A glutamate, set between a tryptophan and a lysine on one helix, lies in the middle of the site studied here. The target is a DUF86 domain-containing protein from Chloroflexota, possibly just one domain of it, and the binder is a helical miniprotein of 94 residues. All structures and outcomes below come from a predictive model, not from measurement, and real binding may differ.

Target sequence: MSPRNWQLRIKDMILCCENIQNFTSSSNFDEFLNDPKTIRAVAFELSTLGEAVRALPEDIKNRHSEIPWEKIQGIRNVLIHEYFRLDEEIIWKTVQQDIPNLKSLLEYIDLDK

Starting binder: SRQQRRFKRAIRRAARRIFGDEDMDELLDEIEDLADDFFEDGLDSDDFIDRLAAIIRRFRRERRGDGEAVNLLIRIYLEVLDLFAEVMRERRRQ

A model of the two together, with the target as the first chain:
Amino acid sequence: MSPRNWQLRIKDMILCCENIQNFTSSSNFDEFLNDPKTIRAVAFELSTLGEAVRALPEDIKNRHSEIPWEKIQGIRNVLIHEYFRLDEEIIWKTVQQDIPNLKSLLEYIDLDK
Amino acid sequence: SRQQRRFKRAIRRAARRIFGDEDMDELLDEIEDLADDFFEDGLDSDDFIDRLAAIIRRFRRERRGDGEAVNLLIRIYLEVLDLFAEVMRERRRQ
Repeated sequence: MSPRNWQLRIKDMILCCENIQNFTSSSNFDEFLNDPKTIRAVAFELSTLGEAVRALPEDIKNRHSEIPWEKIQGIRNVLIHEYFRLDEEIIWKTVQQDIPNLKSLLEYIDLDK
Repeated sequence: SRQQRRFKRAIRRAARRIFGDEDMDELLDEIEDLADDFFEDGLDSDDFIDRLAAIIRRFRRERRGDGEAVNLLIRIYLEVLDLFAEVMRERRRQ
């Protein structure tokens, strides 16, 4: 694991959220269902988010307890362990319901401290 | 502990909402045993999440081909994660 500081991991997580939003901003659910390339890209970004949470120091999670770290970390387990089949409705709901709030909370973190 | 009892009760309430009258006692017993490992035996949060996923994956495999049942299992997994995140939030605020 790179000895990169936690600030870079937070920036990487914000980028994941931005990518997810960019991938899905012009779509409704039916269009999303018919776009397997986008579904796989969103699933990759969600998995990357979960990996970043697992790598964050507990001290940082303790200082920013309003962020639902364990939910974010655990989402990849429904994506990664179903190799042949993704649950597109759950992915879409996560994107719509959880990603905007997560991005805002991450952006509020003071990276200079 | 009180937080442990609240967590387990919330899981059962979520299960009634998700599964209705369907008998999921075996699943819920395993999730509650996992909660006991976390609260009583020092299981860390990473291991809790990984083991919860393993339990759910096992029950999903048994119901392969029943998409509705599989979707309900994913729903309870996410609900338990939400509840567990609140447990961790409370610990972090103390």

That glutamate is the target's Glu70. The binder meets it with helices 3 and 4, which also reach a charged patch around Arg54 and Glu58 and a nonpolar patch around Val78 and Ile90. Each mutant is built on the current lead and compared with it, beginning with the starting design. Edits always refer to the binder.

Problem: The binder's Arg89, on helix 4, only grazes the target's loop residues Ser65 and Glu66. What does R89K do?

Solution: The mutant ranks worse, and the model cannot place it confidently on the target. Lysine keeps the positive charge, and such faint original contacts do not explain the loss.

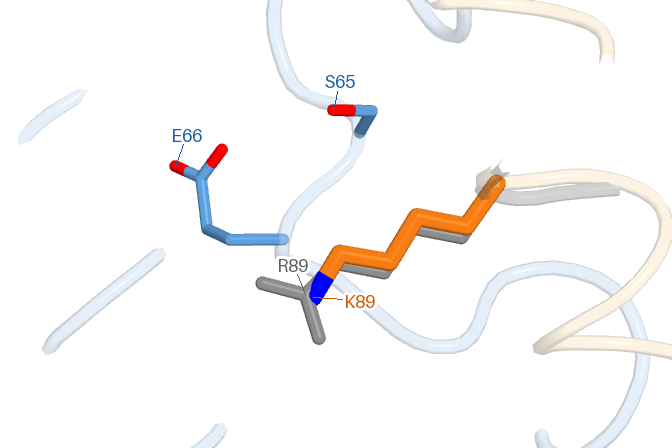
R89K near the target's Ser65 and Glu66, with the old side chain in gray, the new one in orange and target residues in blue. Here and below, any dashes link polar atoms that lie close in one sampled model; only those that persist from model to model count as bonds in the text.

Problem: On helix 3, the binder's Arg57 rests against the target's His81. How does the charge reversal R57E fare?

Solution: It is predicted to strengthen binding greatly, and this mutant becomes the current lead. Glu57 hardly reaches His81, so no new contact accounts for the gain. Perhaps an acid steadies the binder's own helix, where Arg60 and Arg61 sit a turn away.

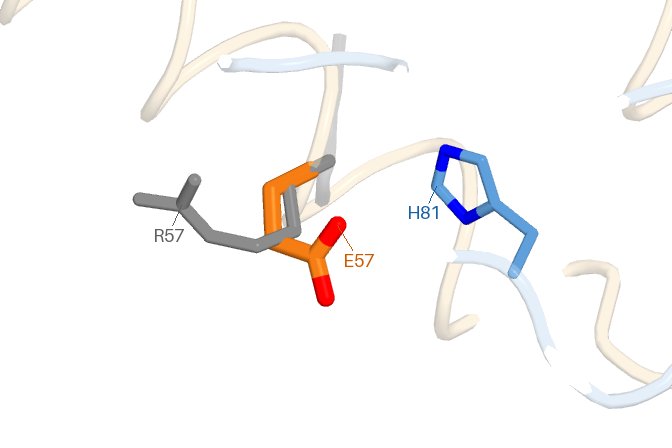
R57E beside the target's His81.

Problem: The binder's Ile49, on helix 3, lies against the target's Glu70 and Gln73, while its loop residue Arg64 makes no lasting contact. What follows from I49R with R64F?

Solution: The pair is computed to be highly unfavorable, and no reliable binding arrangement emerges. A long, charged arginine may not fit where the compact isoleucine sits, though the loop edit could also contribute.

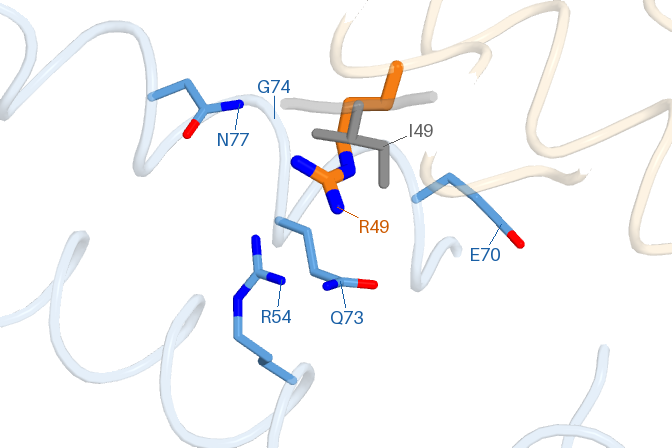
I49R among the target's Arg54, Glu70, Gln73, Gly74 and Asn77.

Problem: On helix 4, the binder's Ile74 touches the target's Val78 and Ile90. Its Arg92 forms salt bridges with the target's Glu58 and Glu70, hydrogen-bonds to Asn62, and lies along Lys61 and Ser65. What is the effect of I74L with R92A?

Solution: This mutant ranks worse. Leu74 keeps only Ile90 and Ala92 only Asn62, while the binder's Ala85 and Arg89 settle against the target's Pro68 and Ser65, respectively. The missing salt bridges and thinner nonpolar packing are both plausible causes.

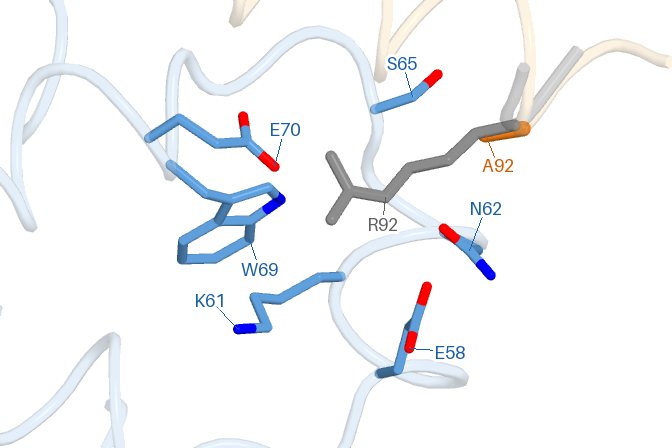
R92A facing the target's Glu58, Lys61, Asn62, Ser65 and Glu70.

Problem: The binder's Asp82, on helix 4, makes a salt bridge with the target's Lys71, and Ile74 sits on the target's Val78 and Ile90. What happens with I74F and D82P?

Solution: Binding is predicted to weaken sharply, and the binder's placement becomes uncertain. Proline removes the charge and lacks the backbone NH that a helix needs, while phenylalanine may crowd the nonpolar patch. Either could be responsible.

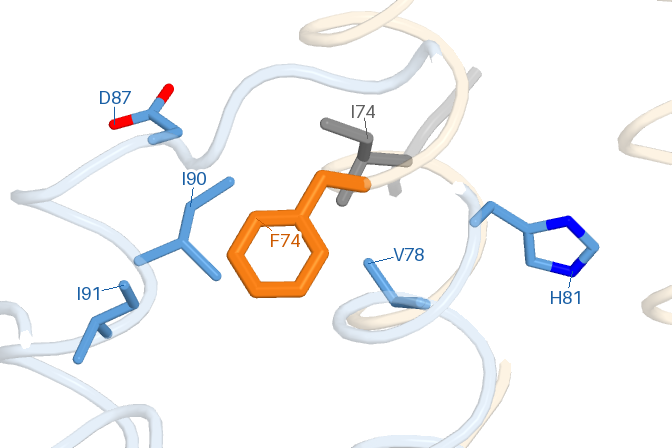
I74F near the target's Val78, Asp87 and Ile90.

Problem: The binder's Asn71, on helix 4, touches the target's Leu86, and Arg92 bridges the target's Glu58 and Glu70. How do N71D and R92Q fare together?

Solution: They rank far worse, with no dependable model of the complex. Neutral glutamine cannot form salt bridges, and aspartate brings a negative charge near the target's Leu86 and acidic Asp87, so both edits may cost something.

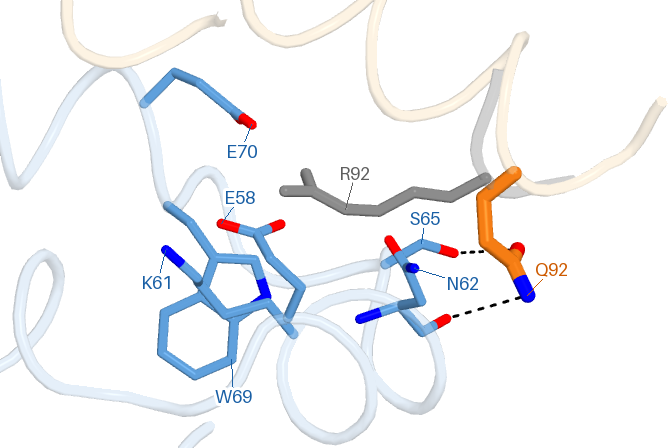
R92Q near the target's Glu58, Lys61, Asn62 and Glu70.

Problem: On helix 3, the binder's Asp46 lies against the target's Arg54 and hydrogen-bonds to Gln73. On helix 4, its Met88 covers part of the target's Glu70. What comes of D46W with M88R?

Solution: The combination is computed to be very unfavorable, and the model finds no convincing fit. Tryptophan probably suits the polar spot poorly, and Arg88 might compete with the binder's Arg92 for the same glutamate.

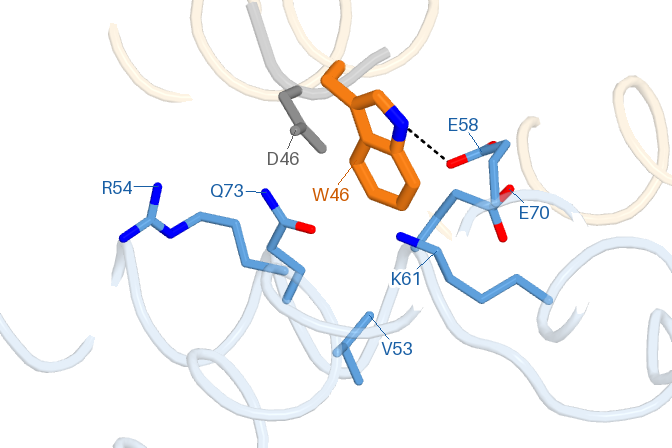
D46W near the target's Arg54, Glu70 and Gln73.

Problem: The binder's Met88 and Arg92, a helical turn apart, both meet the target's Glu70, and Arg92 also reaches Glu58. What if M88Q and R92N put neutral amides in both places?

Solution: A large loss of binding is predicted. Gln88 still touches Glu70, but Asn92 reaches only the target's Asn62 and Ser65. The binder's Ala85 and Arg89 gain contact with the target's Pro68 and Ser65, which apparently cannot make up for the lost salt bridges or the methionine.

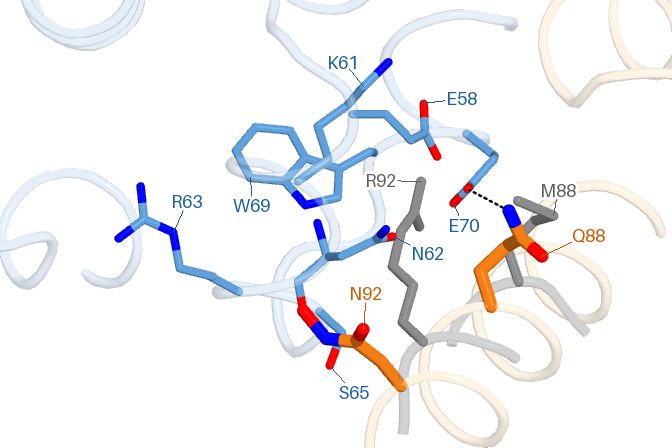
R92N and M88Q opposite the target's Glu58, Asn62, Ser65 and Glu70.

Problem: The binder's Arg92 engages the target's Glu58, Glu70 and Asn62 at once. How does R92K, which keeps the charge, compare?

Solution: It ranks much worse. Lys92 retains the salt bridge to Glu70 and still lies along the target's Lys61, Asn62 and Ser65, and the binder's Arg89 also leans on Ser65. But the bridge to Glu58 and the hydrogen bond to Asn62 disappear. Arginine's broad guanidinium group can probably serve several partners in a way that lysine's single amine cannot. The contacts do not explain why the earlier mutant containing R92A suffers less.

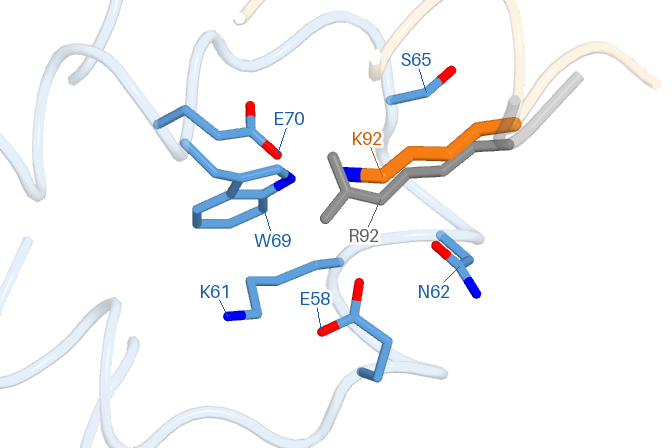
R92K among the target's Glu58, Lys61, Asn62, Ser65 and Glu70.

Problem: The binder's Asp50, on helix 3, pairs with the target's Arg54, and Arg92 pairs with the target's Glu58 and Glu70. What do D50E and R92W do?

Solution: Together they are predicted to weaken binding severely, leaving the docking in doubt. Tryptophan offers the two glutamates no countercharge, which may be explanation enough. The effect of the longer acid at position 50 cannot be separated out.

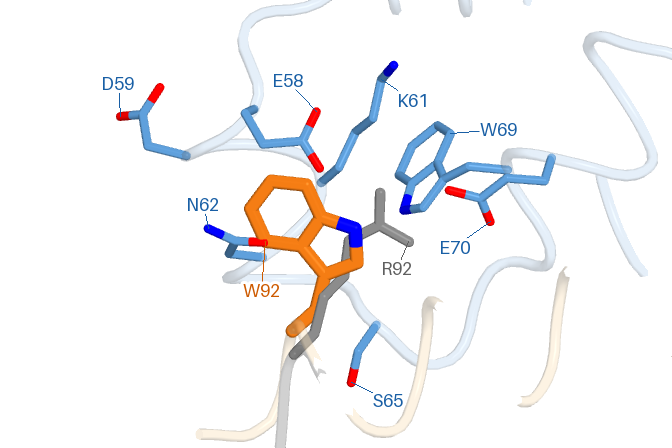
R92W, laid onto the earlier design's pose, near the target's Glu58, Asn62 and Glu70.

Problem: The binder's small Ala85, on helix 4, just brushes the target's Pro68, Glu70 and Lys71. What is the result of A85R?

Solution: The edit is computed to be strongly unfavorable, and the complex is no longer modelled with confidence. The gap is probably too tight for arginine, whose charge would also lie near Lys71.

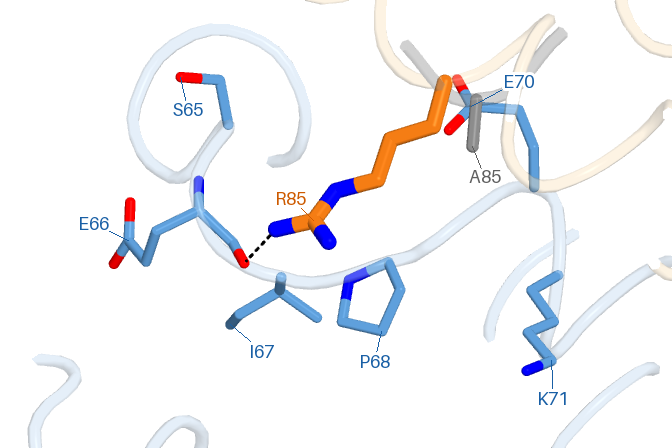
A85R beside the target's Pro68, Glu70 and Lys71.

Problem: The binder's Asp46 touches the target's Arg54 and hydrogen-bonds to Gln73. What does D46E, longer by one methylene, do?

Solution: The mutant ranks far worse. Glu46 makes only glancing contact with both partners, and the binder shifts on the target. Since the charge is unchanged, side-chain length seems to be what matters.

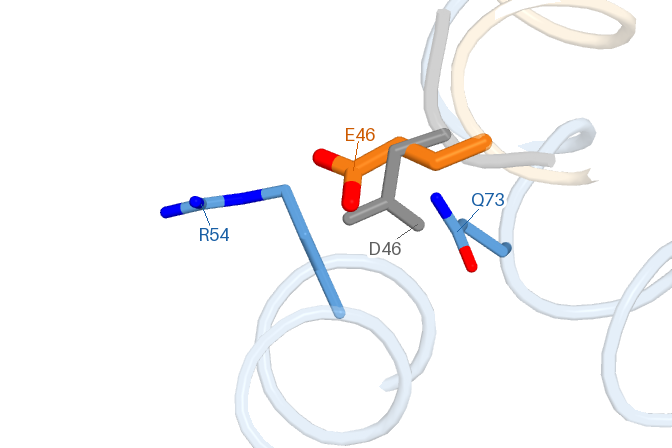
D46E beside the target's Arg54 and Gln73.

Problem: The binder's Ile56, on helix 3, has no stable target contact, and its Arg89 skims the target's Ser65 and Glu66. How does I56T with R89Q turn out?

Solution: The pair is predicted to strengthen binding, and both edits join the current lead. Gln89 hydrogen-bonds to the backbone of Ser65 and Glu66 and rests on the target's Pro68, and the binder's Leu81 gains contact with the target's Glu70. A neutral amide may suit this exposed backbone better than arginine or lysine. Thr56 stays off the interface, but an effect through the fold cannot be excluded.

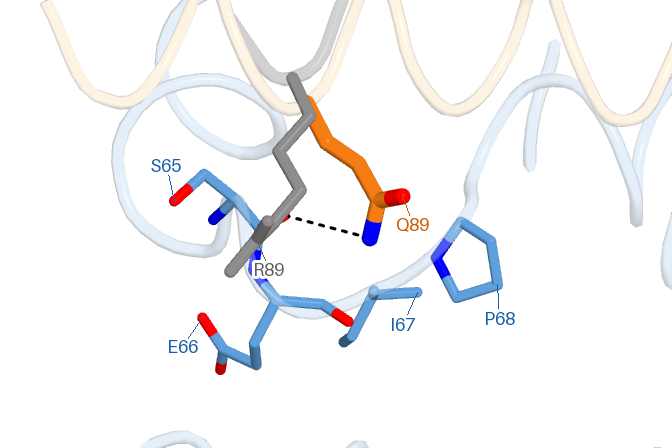
R89Q along the target's loop from Ser65 to Pro68.

Problem: The binder's Met88 lies across the target's Glu70. What happens with M88V?

Solution: It ranks worse. Val88 still touches Glu70, but the binder's Leu81 loses that contact, and Arg92 comes close to the like charge of the target's Lys61. The long, flexible methionine may position its neighbors better than a short, branched side chain does.

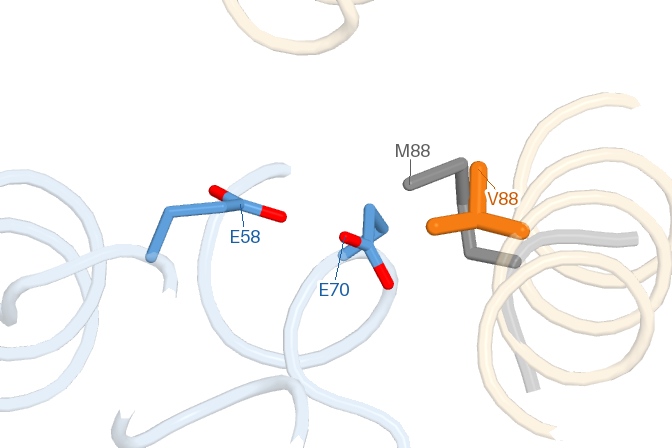
M88V near the target's Glu58 and Glu70.

Problem: The binder's Asp82 pairs with the target's Lys71, and Arg93, at the end of helix 4, scarcely meets the target's Ser65. What do D82N and R93P bring?

Solution: The model predicts much weaker binding and gives no trustworthy placement. Asparagine keeps aspartate's shape but not the charge needed for the salt bridge. Proline may also disturb the helix next to the binder's Arg92.

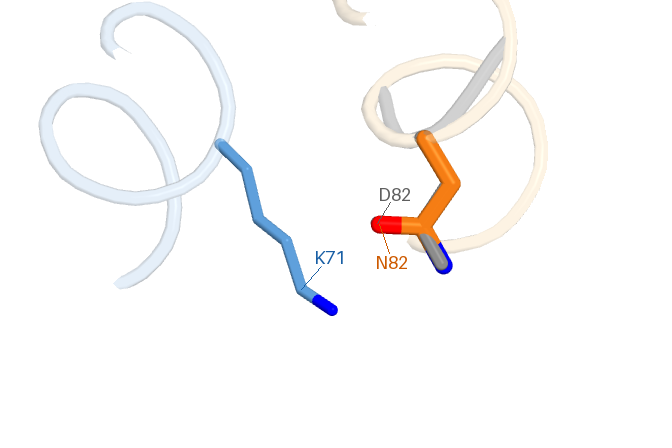
D82N, laid onto the earlier design's pose, beside the target's Lys71.

Problem: On helix 4, the binder's Leu73 makes no steady target contact, and Ala85 lightly touches the target's Pro68, Glu70 and Lys71. What is the effect of L73I with A85V?

Solution: The mutant is computed to be favorable and takes over as the current lead. Val85 fits against all three target residues, while Ile73 remains away from the target. The binder's Leu81 loses the target's Glu70, and Gln89 gives up its hydrogen bond to Glu66. Valine plausibly fills a gap too small for arginine, although L73I may share the credit.

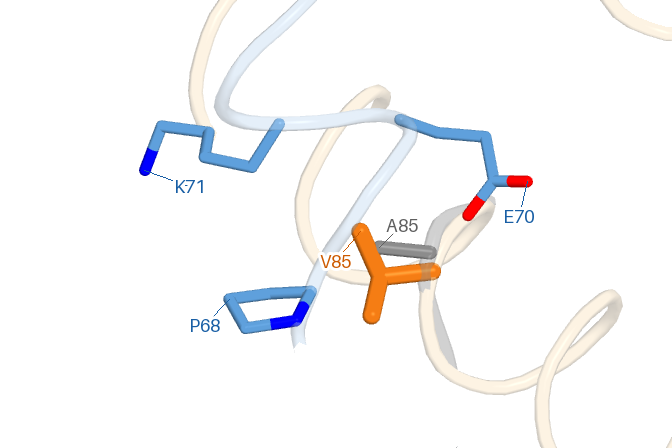
A85V against the target's Pro68, Glu70 and Lys71.

Problem: The binder's Ile74 contacts the target's Val78 and Ile90, and Met88 contacts the target's Glu70. How do I74V and M88F perform?

Solution: They rank much worse. Both new side chains keep the same partners, though the binder's Tyr77 no longer lies against the target's Asn77. The contacts say little about so large a drop. Valine may underfill its patch, or the rigid ring may sit awkwardly on the glutamate.

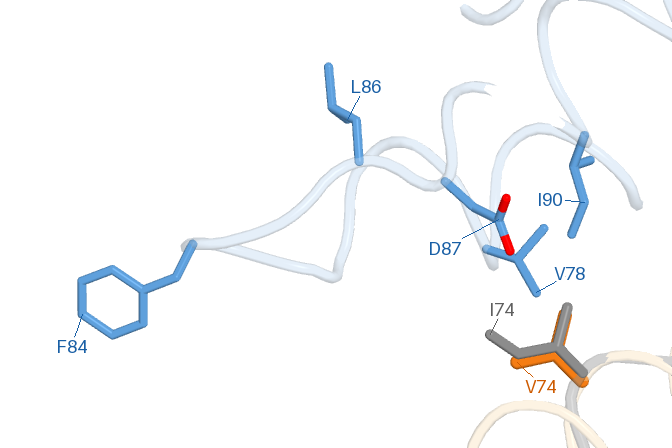
I74V near the target's Val78 and Ile90.

Problem: In the current lead, the binder's Arg60, on helix 3, makes only slight contact with the target's Asn77, Val78 and His81. What does R60Y do?

Solution: The ranking is essentially unchanged, and the edit is not kept. Tyr60 lies against His81 and hydrogen-bonds to it, so a new contact at the edge of the site need not improve a design.

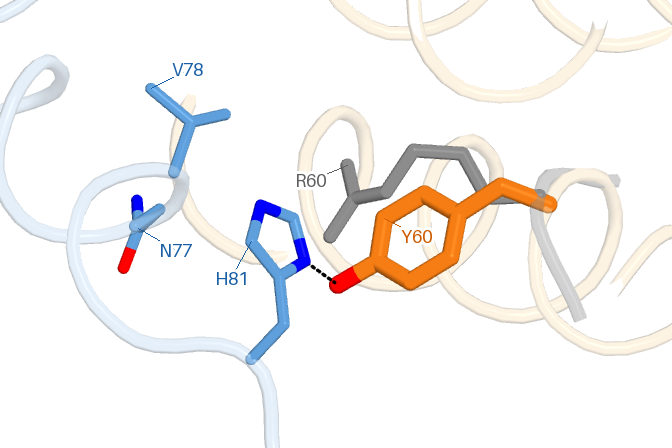
R60Y near the target's Asn77, Val78 and His81.

Problem: The binder's Glu57 brushes the target's His81, and its Leu78, on helix 4, sits against the target's Ile90. What follows from E57T with L78W?

Solution: The pair is computed to be heavily unfavorable. Thr57 has no lasting target contact, while Trp78 spreads over the target's Lys71, Ile75, Val78 and Ile90. Elsewhere, the binder's Asp46, Ile74 and Leu81 lose their packing against the target's Arg54, Val78 and Lys71, respectively. The large ring may wedge the surfaces apart, and giving up the glutamate may add to the cost.

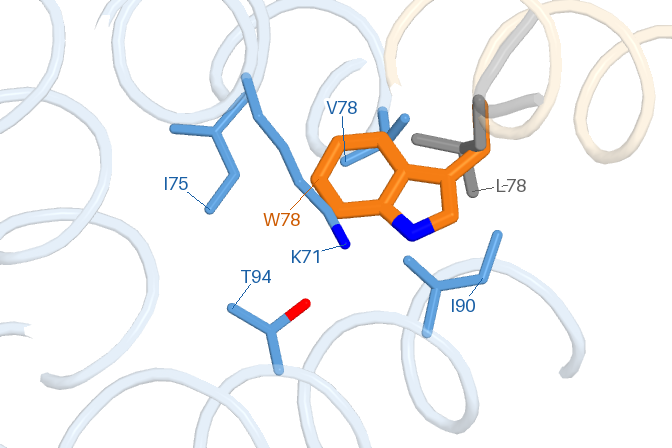
L78W among the target's Lys71, Ile75, Val78 and Ile90.

The best design overall carries I56T, R57E, L73I, A85V and R89Q. It ranks far better than the start, and its interface is predicted with confidence.

Final binder: SRQQRRFKRAIRRAARRIFGDEDMDELLDEIEDLADDFFEDGLDSDDFIDRLAAITERFRRERRGDGEAVNLIIRIYLEVLDLFVEVMQERRRQ

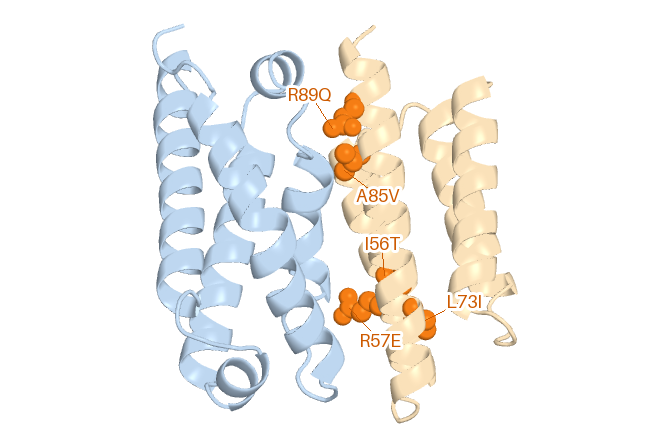
The final complex, with the target in pale blue, the binder in pale orange and the side chains that differ from the start as orange spheres.

For this target, the predictions favor charged side chains of the right length and shape. Binder position 92 wants arginine to span the target's Glu58 and Glu70, and position 46 wants aspartate against the target's Arg54 and Gln73. The binder's Asp50 and Asp82 pair with the target's Arg54 and Lys71, though they are edited only alongside other positions. Glutamate is favored over arginine at binder position 57, despite making little contact.

Between these charges, the predictions favor moderately sized nonpolar residues: the binder's Ile49, Val85 and Met88 around the target's Glu70, and Ile74 and Leu78 on the patch formed by the target's Val78 and Ile90. The binder's Tyr77, never edited, hydrogen-bonds to the target's Asn77 and the backbone of Gly74, and Gln89 offers an amide to the backbone of the target's Ser65. The models argue against arginine at binder position 85, valine at 88, and even the conservative swaps D46E, R89K and R92K. Less certainly, since the evidence comes from paired edits, they also disfavor prolines in helix 4 and large aromatic rings in the closely packed parts of the interface.